Designing an antibody against an archaeal UPF0248 protein

A surface that mixes exposed hydrophobic side chains with charged ones poses a double problem: a binder has to cover the greasy patches while leaving each nearby charge either a partner or access to water. The site on UPF0248 protein H5T49_04415, from Candidatus Hadarchaeia, was such a surface, and the binder was an antibody Fv. Every structure and binding outcome described here was computed rather than measured.

Target sequence: MGAREVLNKIKWGGREKLDDVKITIVHRGAPGNRREISGKDIIELGPGFLKVMMPEGETYIPYHRITRIEVCGNLRYEKKSRTPTHRS

Starting design: VH: EVQLVQSGAEVKKPGASVKVSCKASGYTDRYYPMHWVRQAPGQGLEWIGYILLYSLRTTYARKFQGRVTMTADTSTSTVYMELSSLRSEDTAVYYCARAYSFGPLYFDYWGQGTLVTVSS VL: DVQVTQSPSSLSASVGDRVTITCRSSQSVTFNGKTVMLSWYLHKPGKAPQLLIYEGSKRASGVPDRFSGSGSGTDFTLTISSLQPEDFATYYCQQSFQSPYTFGQGTKVEIK

This is the structural model for those sequences.
Amino acid sequence: MGAREVLNKIKWGGREKLDDVKITIVHRGAPGNRREISGKDIIELGPGFLKVMMPEGETYIPYHRITRIEVCGNLRYEKKSRTPTHRS
Amino acid sequence: EVQLVQSGAEVKKPGASVKVSCKASGYTDRYYPMHWVRQAPGQGLEWIGYILLYSLRTTYARKFQGRVTMTADTSTSTVYMELSSLRSEDTAVYYCARAYSFGPLYFDYWGQGTLVTVSS
Amino acid sequence: DVQVTQSPSSLSASVGDRVTITCRSSQSVTFNGKTVMLSWYLHKPGKAPQLLIYEGSKRASGVPDRFSGSGSGTDFTLTISSLQPEDFATYYCQQSFQSPYTFGQGTKVEIK
Repeated sequence: MGAREVLNKIKWGGREKLDDVKITIVHRGAPGNRREISGKDIIELGPGFLKVMMPEGETYIPYHRITRIEVCGNLRYEKKSRTPTHRS
Repeated sequence: EVQLVQSGAEVKKPGASVKVSCKASGYTDRYYPMHWVRQAPGQGLEWIGYILLYSLRTTYARKFQGRVTMTADTSTSTVYMELSSLRSEDTAVYYCARAYSFGPLYFDYWGQGTLVTVSS
Repeated sequence: DVQVTQSPSSLSASVGDRVTITCRSSQSVTFNGKTVMLSWYLHKPGKAPQLLIYEGSKRASGVPDRFSGSGSGTDFTLTISSLQPEDFATYYCQQSFQSPYTFGQGTKVEIK
């Protein structure tokens, strides 16, 4: 289940609200190359992107850049590292 | 379903301020930005700005920066747009608008509009 | 800011006519080569605007099949395949790629 599907499930799943959501993304230049986004700052949950309000302005986040999604501190999505399979 | 109900028509003098309210009912959505759009007589639609309902962060068109303030009361699902230093060219119907969900930022829900008339 | 320009400003047409309205943006409004951030609205006096088309070509819920949108890059088209009496209105395109989310100046479709 990808990040978009998890966010849609939280939205349509009933009791949990996107404003309780914390999203971690890969962000070049940030400490540890990660940034956290609050669900409160989501502008648009688009077909291929999450659009968010950042201090630097409106920002498009492709879903593949999302590494973690937490709801009230509980992990709901974590992008798995791809371990190269050995060949030959 | 979402319904957006706006406050009634206003008549103001130049230099005054107006505060228009927009109350959402039906399906509650704390993630939707609330946008404001106006149409002056004989003119097209003009985007004013939006407010994010829980963070209360705003973005305004440059034309309105310094004169517009958007606020929200999430306990009543009501958003406000205040326009100060009114001029005759601010006479318009003011709409609140939002998307159905966090899908595309395309407005499929609109308030009924609030006529603001600025006259001497 | 992204400018959005419509053509024509007005047109006269009869019931049953095919109507074409164009919209041009001053820059691409497509995210990542895939998502077109352009919509079309219908607006009648005394009523709120109504969403017709989103993402350049997708019809909003309840919008009749006679409305279609197309285009890419900076050039977009709204087509009404067979104009109906309820379609006499002013039509607007809007870009939602970046704020300010500008509208075109409008195209008024009038009865001939």

Residues are numbered sequentially along each chain, not by an antibody convention. At the start, the heavy chain covered the target's Leu18, Ile43, Leu45 and Met53, along with its charged Asp19, Lys40 and Asp41. The light chain lay against the target's Phe49 and Tyr60 and hydrogen-bonded to its Lys51 and Glu58. Each candidate was built on the best design so far.

After glutamine was put in place of heavy Ser55, the binder was predicted to bind far more loosely than the start. The serine had rested against target Lys40 and hydrogen-bonded to target Asp41. The candidate could not be placed reliably on the target, so it was only an inference that the longer glutamine did not fit there. Serine stayed.

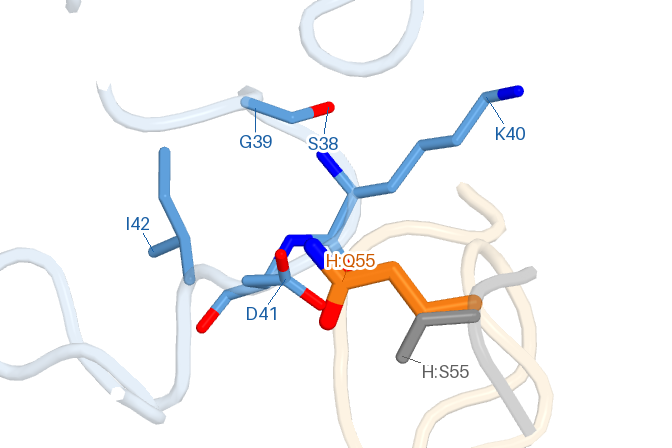
Glutamine in place of heavy Ser55, laid onto the earlier pose near target Lys40 and Asp41, with the old side chain gray, the new one orange and target residues blue. Here and below, any dashes link polar atoms that lie close in one sampled model; some don't hold up in repeat predictions, and the text doesn't count them.

Swapping in aspartate for heavy Arg30 left predicted binding about the same. Arginine had formed a salt bridge with target Asp19 but also sat near the like charge of target Lys17. Aspartate made no lasting contact, and heavy Tyr31 lost its packing with target Lys17 and its hydrogen bond to the backbone of target Leu18. Losing an attraction and a repulsion together may have evened out.

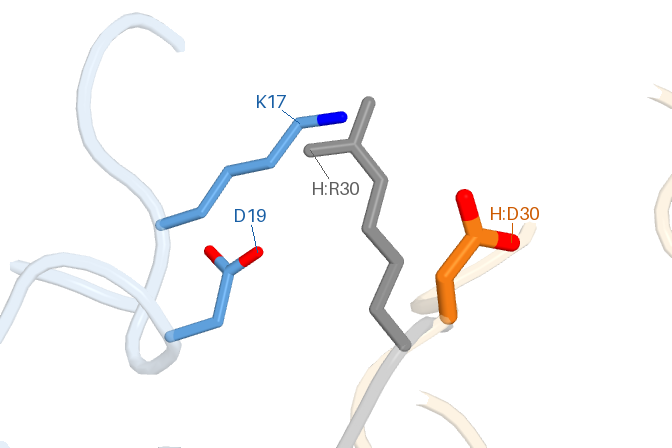
Aspartate in place of heavy Arg30, with target Lys17 and Asp19.

In comparison to the best design so far, still the start, the candidate carrying serine in place of heavy Arg30 showed essentially no change in predicted affinity. Serine also found no steady partner, and heavy Tyr31 again lost its hydrogen bond. Exposed salt bridges often contribute little because water competes for both charges, which may have applied here.

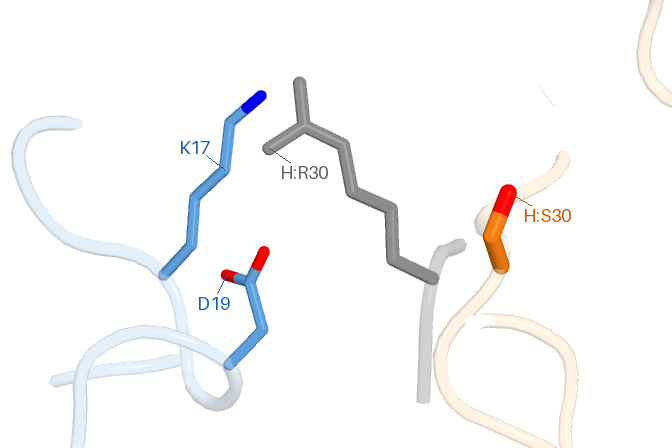
Serine in place of heavy Arg30, with target Lys17 and Asp19.

After tyrosine was put in place of light Phe31, the binder was predicted to bind tighter, and the change was carried forward. Both rings lay against target Phe49 and Tyr60, and the added hydroxyl gained no evident partner. Elsewhere, heavy Tyr31 lost its contact with target Lys17 and its bond to the backbone of target Leu18. These contacts did not explain the gain.

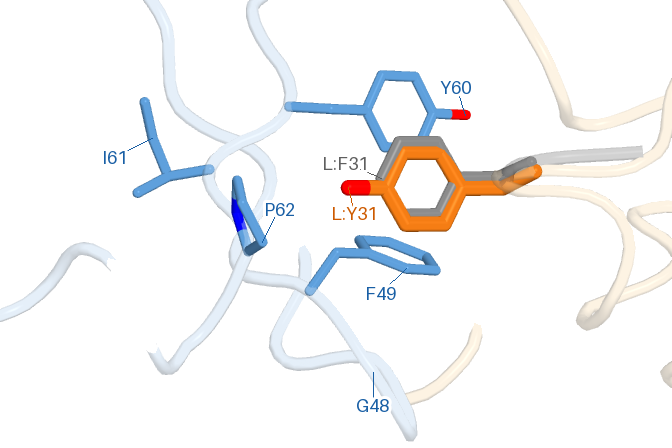
Tyrosine in place of light Phe31, with target Phe49, Tyr60 and Pro62.

With threonine swapped in for heavy Arg30, the modelled binder ended up binding much like the best design so far. In that design, the arginine lay against target Trp12 and hydrogen-bonded to the backbone of target Lys11. Threonine kept neither contact, while heavy Tyr31 returned to target Lys17. An arginine that switched partners and was so easily replaced was probably no anchor.

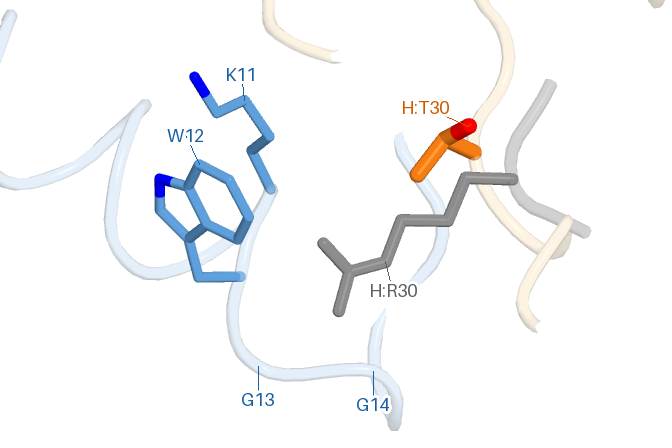
Threonine in place of heavy Arg30, with target Lys11 and Trp12.

Compared with the best design so far, the candidate with glycine in place of heavy Tyr50 showed a large loss of predicted affinity. Tyrosine had suited this mixed surface, its ring covering target Ile43 and Met53 while it hydrogen-bonded to target Glu58. Glycine has no side chain for either job and makes the backbone more flexible, which plausibly explained why no dependable binding arrangement emerged.

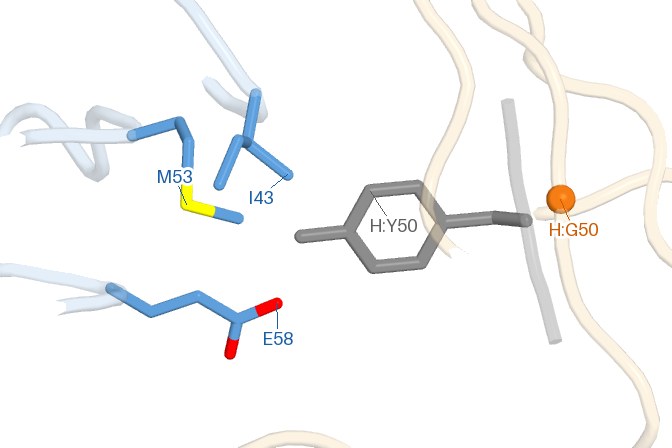
Glycine in place of heavy Tyr50, with target Ile43, Met53 and Glu58.

After leucine was put in place of heavy Tyr54 and isoleucine in place of heavy Ser101, the binder was expected to bind tighter, and both changes were kept. Leucine retained the contacts with target Asp19 and Lys40 and added target Leu18. Whereas serine had only grazed target Lys11, isoleucine lay against target Ile43 and Glu44. The backbones of heavy Ile101 and Gly103 gained hydrogen bonds to the backbone of target Leu45, and heavy Arg30 regained its salt bridge with target Asp19. Better hydrophobic cover and pairing with the target strand probably helped, but neither change could be credited alone.

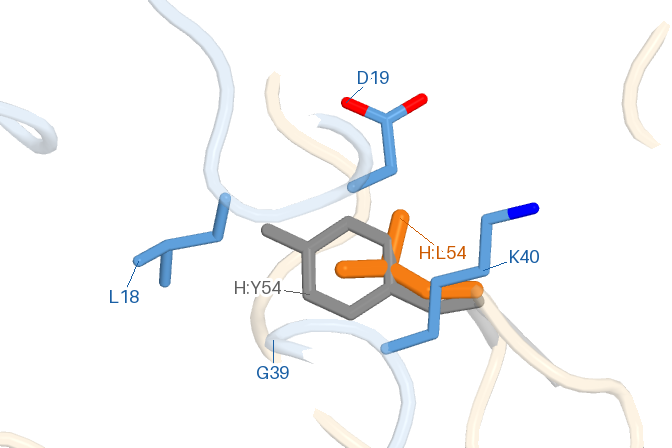
Leucine in place of heavy Tyr54, with target Leu18, Asp19 and Lys40.

Swapping in tryptophan for heavy Tyr50 and aspartate for heavy Leu54 gave a far weaker predicted binder, with no trustworthy placement on the target. Tryptophan is bulkier than the tyrosine that had fitted against target Ile43, Met53 and Glu58, and lacks its hydroxyl. Aspartate put a negative charge where leucine had touched target Leu18, Asp19 and Lys40. Either change could have done the damage.

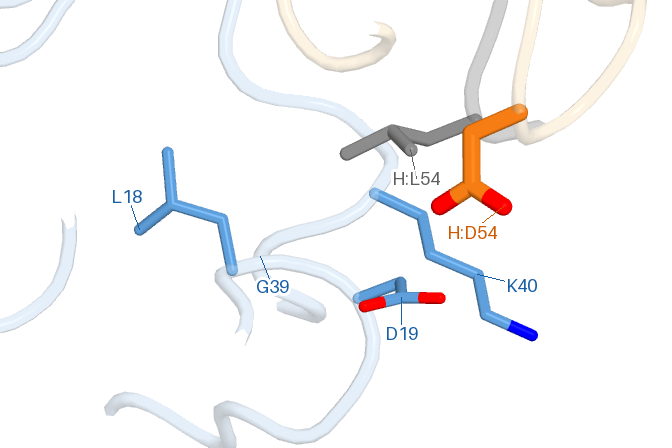
Aspartate in place of heavy Leu54, laid onto the earlier pose near target Leu18, Asp19 and Lys40.

Relative to the best design so far, the candidate with threonine in place of heavy Pro33 showed a gain in predicted affinity and was carried forward. Both residues only brushed target Ile43, and the differences lay nearby. Heavy Tyr31 recovered its bond to the backbone of target Leu18, and heavy Leu52 and Ile101 reached target Ile42. Heavy Tyr50 and Leu52 drew away from target Ile43, the leucine also leaving target Met53. Removing proline's backbone constraint may have let the loops settle more favorably.

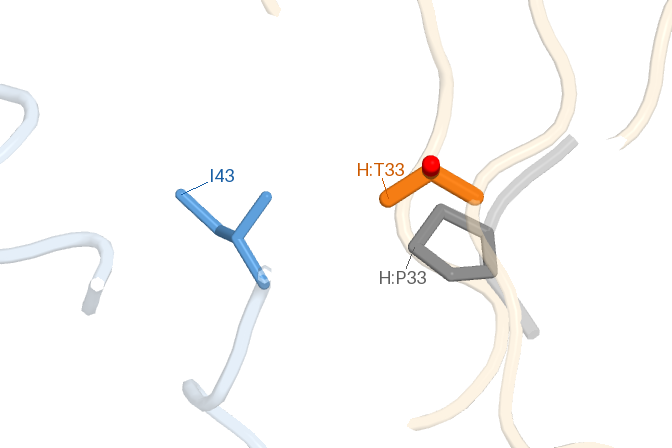
Threonine in place of heavy Pro33, with target Ile43.

After phenylalanine was put in place of light Tyr31 and isoleucine in place of light Thr35, the binder was predicted to bind about as before. The ring still met target Phe49 and Tyr60, and isoleucine, branched like threonine, still met target Pro47 and Phe49. Making this patch greasier brought no apparent benefit, and neither change was kept.

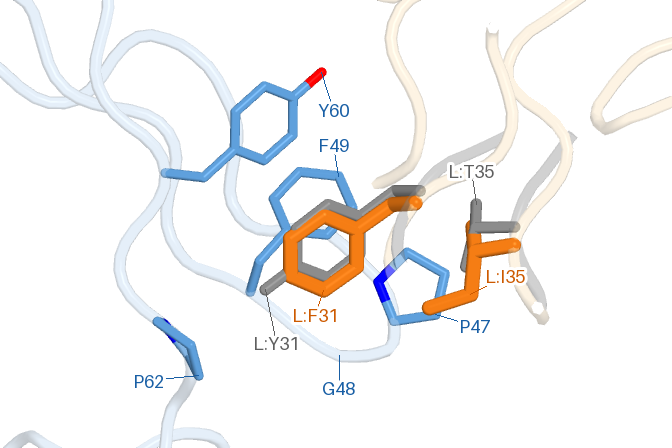
Phenylalanine in place of light Tyr31 and isoleucine in place of light Thr35, with target Pro47, Phe49 and Tyr60.

With glutamine swapped in for heavy Ser55 and glycine for heavy Phe102, the binder ended up far weaker in the prediction. Phenylalanine had nestled among target Asn8, Lys11, Leu18 and Leu45, whereas glycine scarcely reached Lys11 and Leu45. Glutamine still touched target Lys40, but the binder shifted, and heavy Tyr50, Leu52 and Leu54 lost contact with target Met53, Ile42 and Leu18, respectively. Losing the ring probably hurt, though the glutamine had already been very damaging alone.

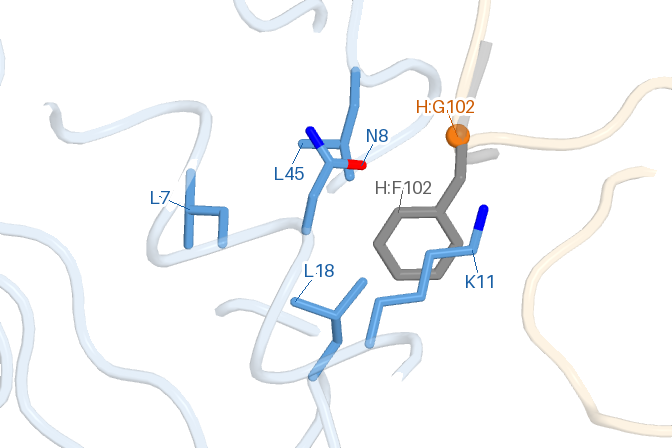
Glycine in place of heavy Phe102, with target Asn8, Lys11, Leu18 and Leu45.

In comparison to the best design so far, the candidate carrying aspartate in place of heavy Leu54 showed a large loss of computed affinity. Leucine had covered target Leu18 and Lys40, and with aspartate no reliable complex emerged. Repulsion from target Asp19 and the cost of stripping water from a carboxylate may have outweighed any attraction to the lysine. This change could thus have accounted for the earlier loss alongside tryptophan, whose own effect remained unknown.

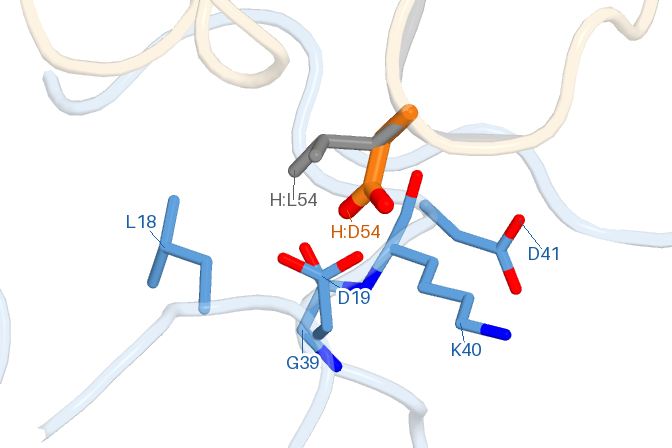
Aspartate in place of heavy Leu54, laid onto the earlier pose near target Leu18, Asp19, Lys40 and Asp41.

After isoleucine was put in place of heavy Arg57, the binder was expected to bind much as before. Isoleucine preserved the contact with target Met53 but gave up the salt bridge to target Asp41, and heavy Tyr50 slipped off that methionine. This salt bridge, too, appeared dispensable, although without a gain the arginine stayed.

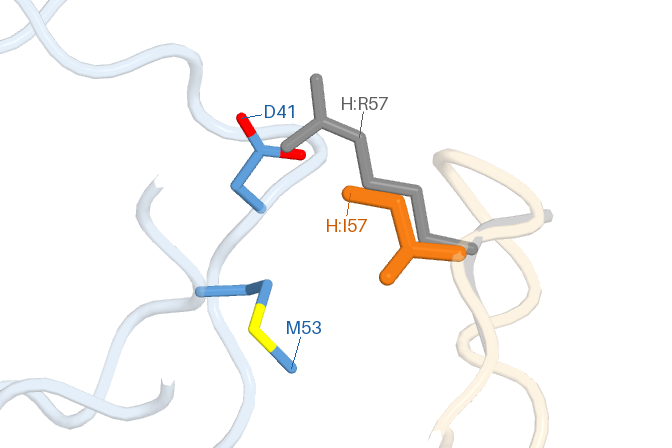
Isoleucine in place of heavy Arg57, with target Asp41 and Met53.

Swapping in glutamine for heavy Leu54 and leucine for light Met37 left predicted binding about level with the best design so far. Glutamine stayed against target Lys40 and traded contact with target Leu18 for a hydrogen bond to target Asp19. The new light-chain leucine covered target Phe49 and Tyr60 as methionine had, and heavy Phe102 added target Ile10. Neither change was kept, but the result suggested that aspartate's trouble at heavy position 54 was charge more than polarity.

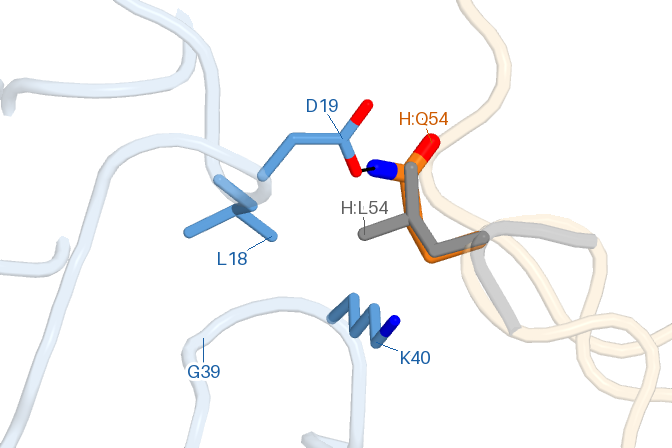
Glutamine in place of heavy Leu54, with target Leu18, Asp19 and Lys40.

Compared with the best design so far, the candidate with phenylalanine in place of light Tyr31 showed no clear change in modelled affinity. Packing against target Phe49 and Tyr60 persisted. Tyrosine stayed, but its earlier advantage did not reappear, a reminder that a result in one design need not carry over to another.

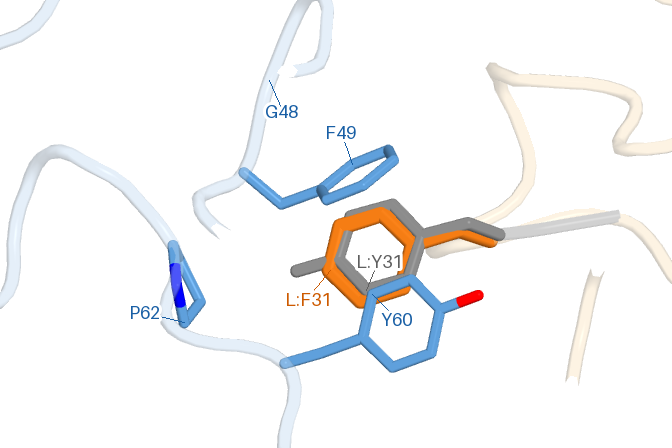
Phenylalanine in place of light Tyr31, with target Phe49 and Tyr60.

After asparagine was put in place of light Tyr101, the binder was predicted to bind about as before. Tyrosine had hydrogen-bonded to target Lys51 and Glu58, while the shorter asparagine made no consistent contact. Both target residues had other partners in the binder, which may have cushioned the loss.

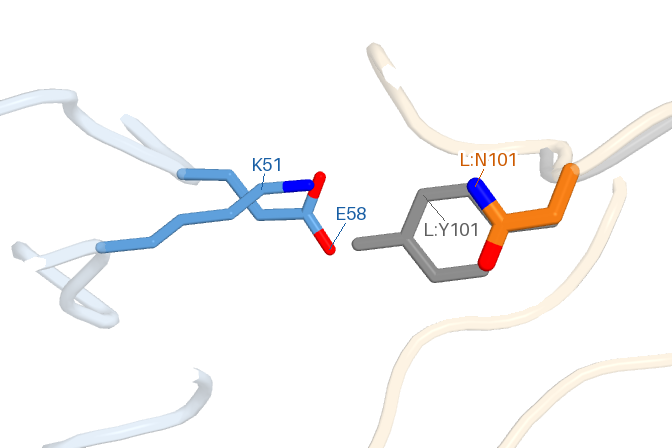
Asparagine in place of light Tyr101, with target Lys51 and Glu58.

With asparagine swapped in for light Tyr31, the computed binding ended up much like that of the best design so far. The small amide still lay against target Phe49 and Tyr60, suggesting that this position did not need an aromatic ring.

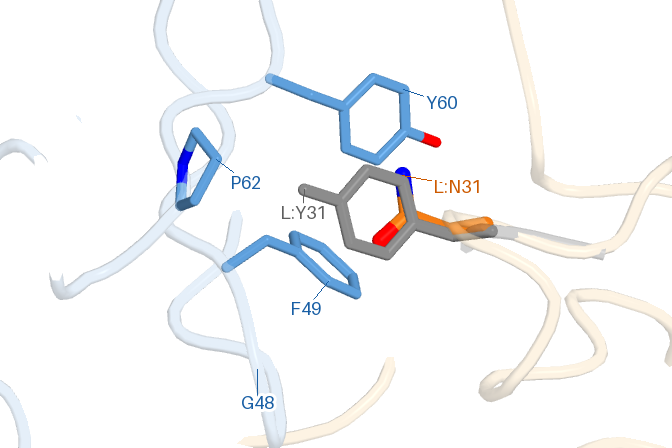
Asparagine in place of light Tyr31, with target Phe49 and Tyr60.

Relative to the best design so far, the candidate carrying tyrosine in place of light Gln98 showed essentially no change in predicted affinity. Glutamine had only skimmed target Glu58, whereas tyrosine pressed against target Glu58 and Tyr60. The added contact brought no evident benefit, and the change was not kept.

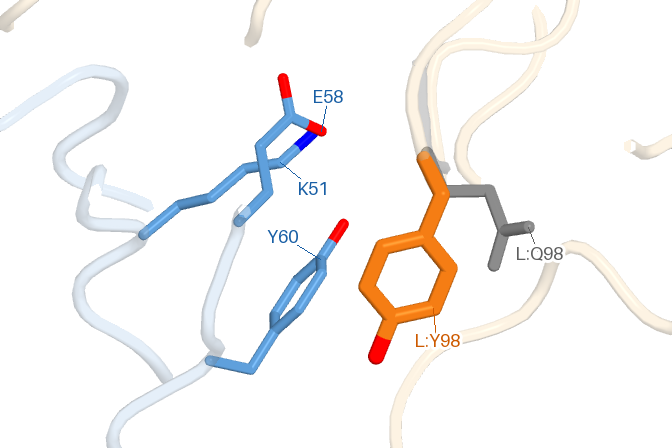
Tyrosine in place of light Gln98, with target Lys51, Glu58 and Tyr60.

The best design overall carried threonine in place of heavy Pro33, leucine in place of heavy Tyr54, isoleucine in place of heavy Ser101 and tyrosine in place of light Phe31. It was predicted to bind far better than the start, with a confidently modelled interface.

Final design: VH: EVQLVQSGAEVKKPGASVKVSCKASGYTDRYYTMHWVRQAPGQGLEWIGYILLLSLRTTYARKFQGRVTMTADTSTSTVYMELSSLRSEDTAVYYCARAYIFGPLYFDYWGQGTLVTVSS VL: DVQVTQSPSSLSASVGDRVTITCRSSQSVTYNGKTVMLSWYLHKPGKAPQLLIYEGSKRASGVPDRFSGSGSGTDFTLTISSLQPEDFATYYCQQSFQSPYTFGQGTKVEIK

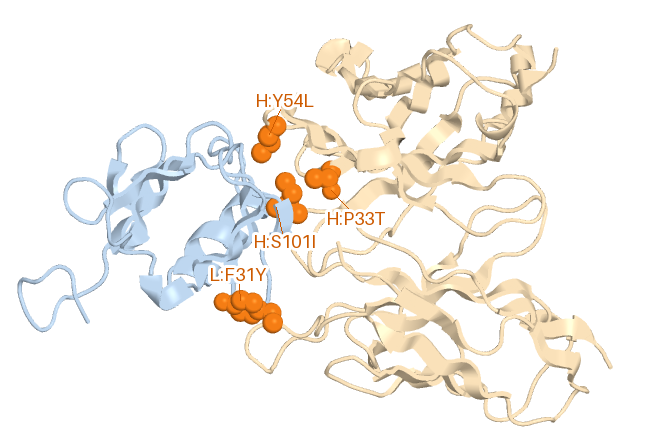
The final complex, with the target pale blue, the binder pale orange and the side chains that differ from the start as orange spheres.

The predictions favored a binder that covered the target's hydrophobic patches and paired backbone to backbone with its Leu45. On the heavy chain, that meant tyrosine at 50 to span target Met53 and Glu58, an uncharged residue such as leucine at 54, a small serine at 55, and threonine over proline at 33. Hydrophobic heavy Ile101 and aromatic heavy Phe102 completed this surface, though neither was tested alone.

The light chain covered target Phe49 and Tyr60 and tolerated the alternatives tried at its positions 31, 35, 37, 98 and 101, while the salt bridges from heavy Arg30 and Arg57 appeared optional. The predictions argued against stripping the side chain from heavy position 50, and probably 102, against lengthening heavy Ser55 to glutamine, and against placing a negative charge at heavy position 54, beside the target's Leu18 and Asp19.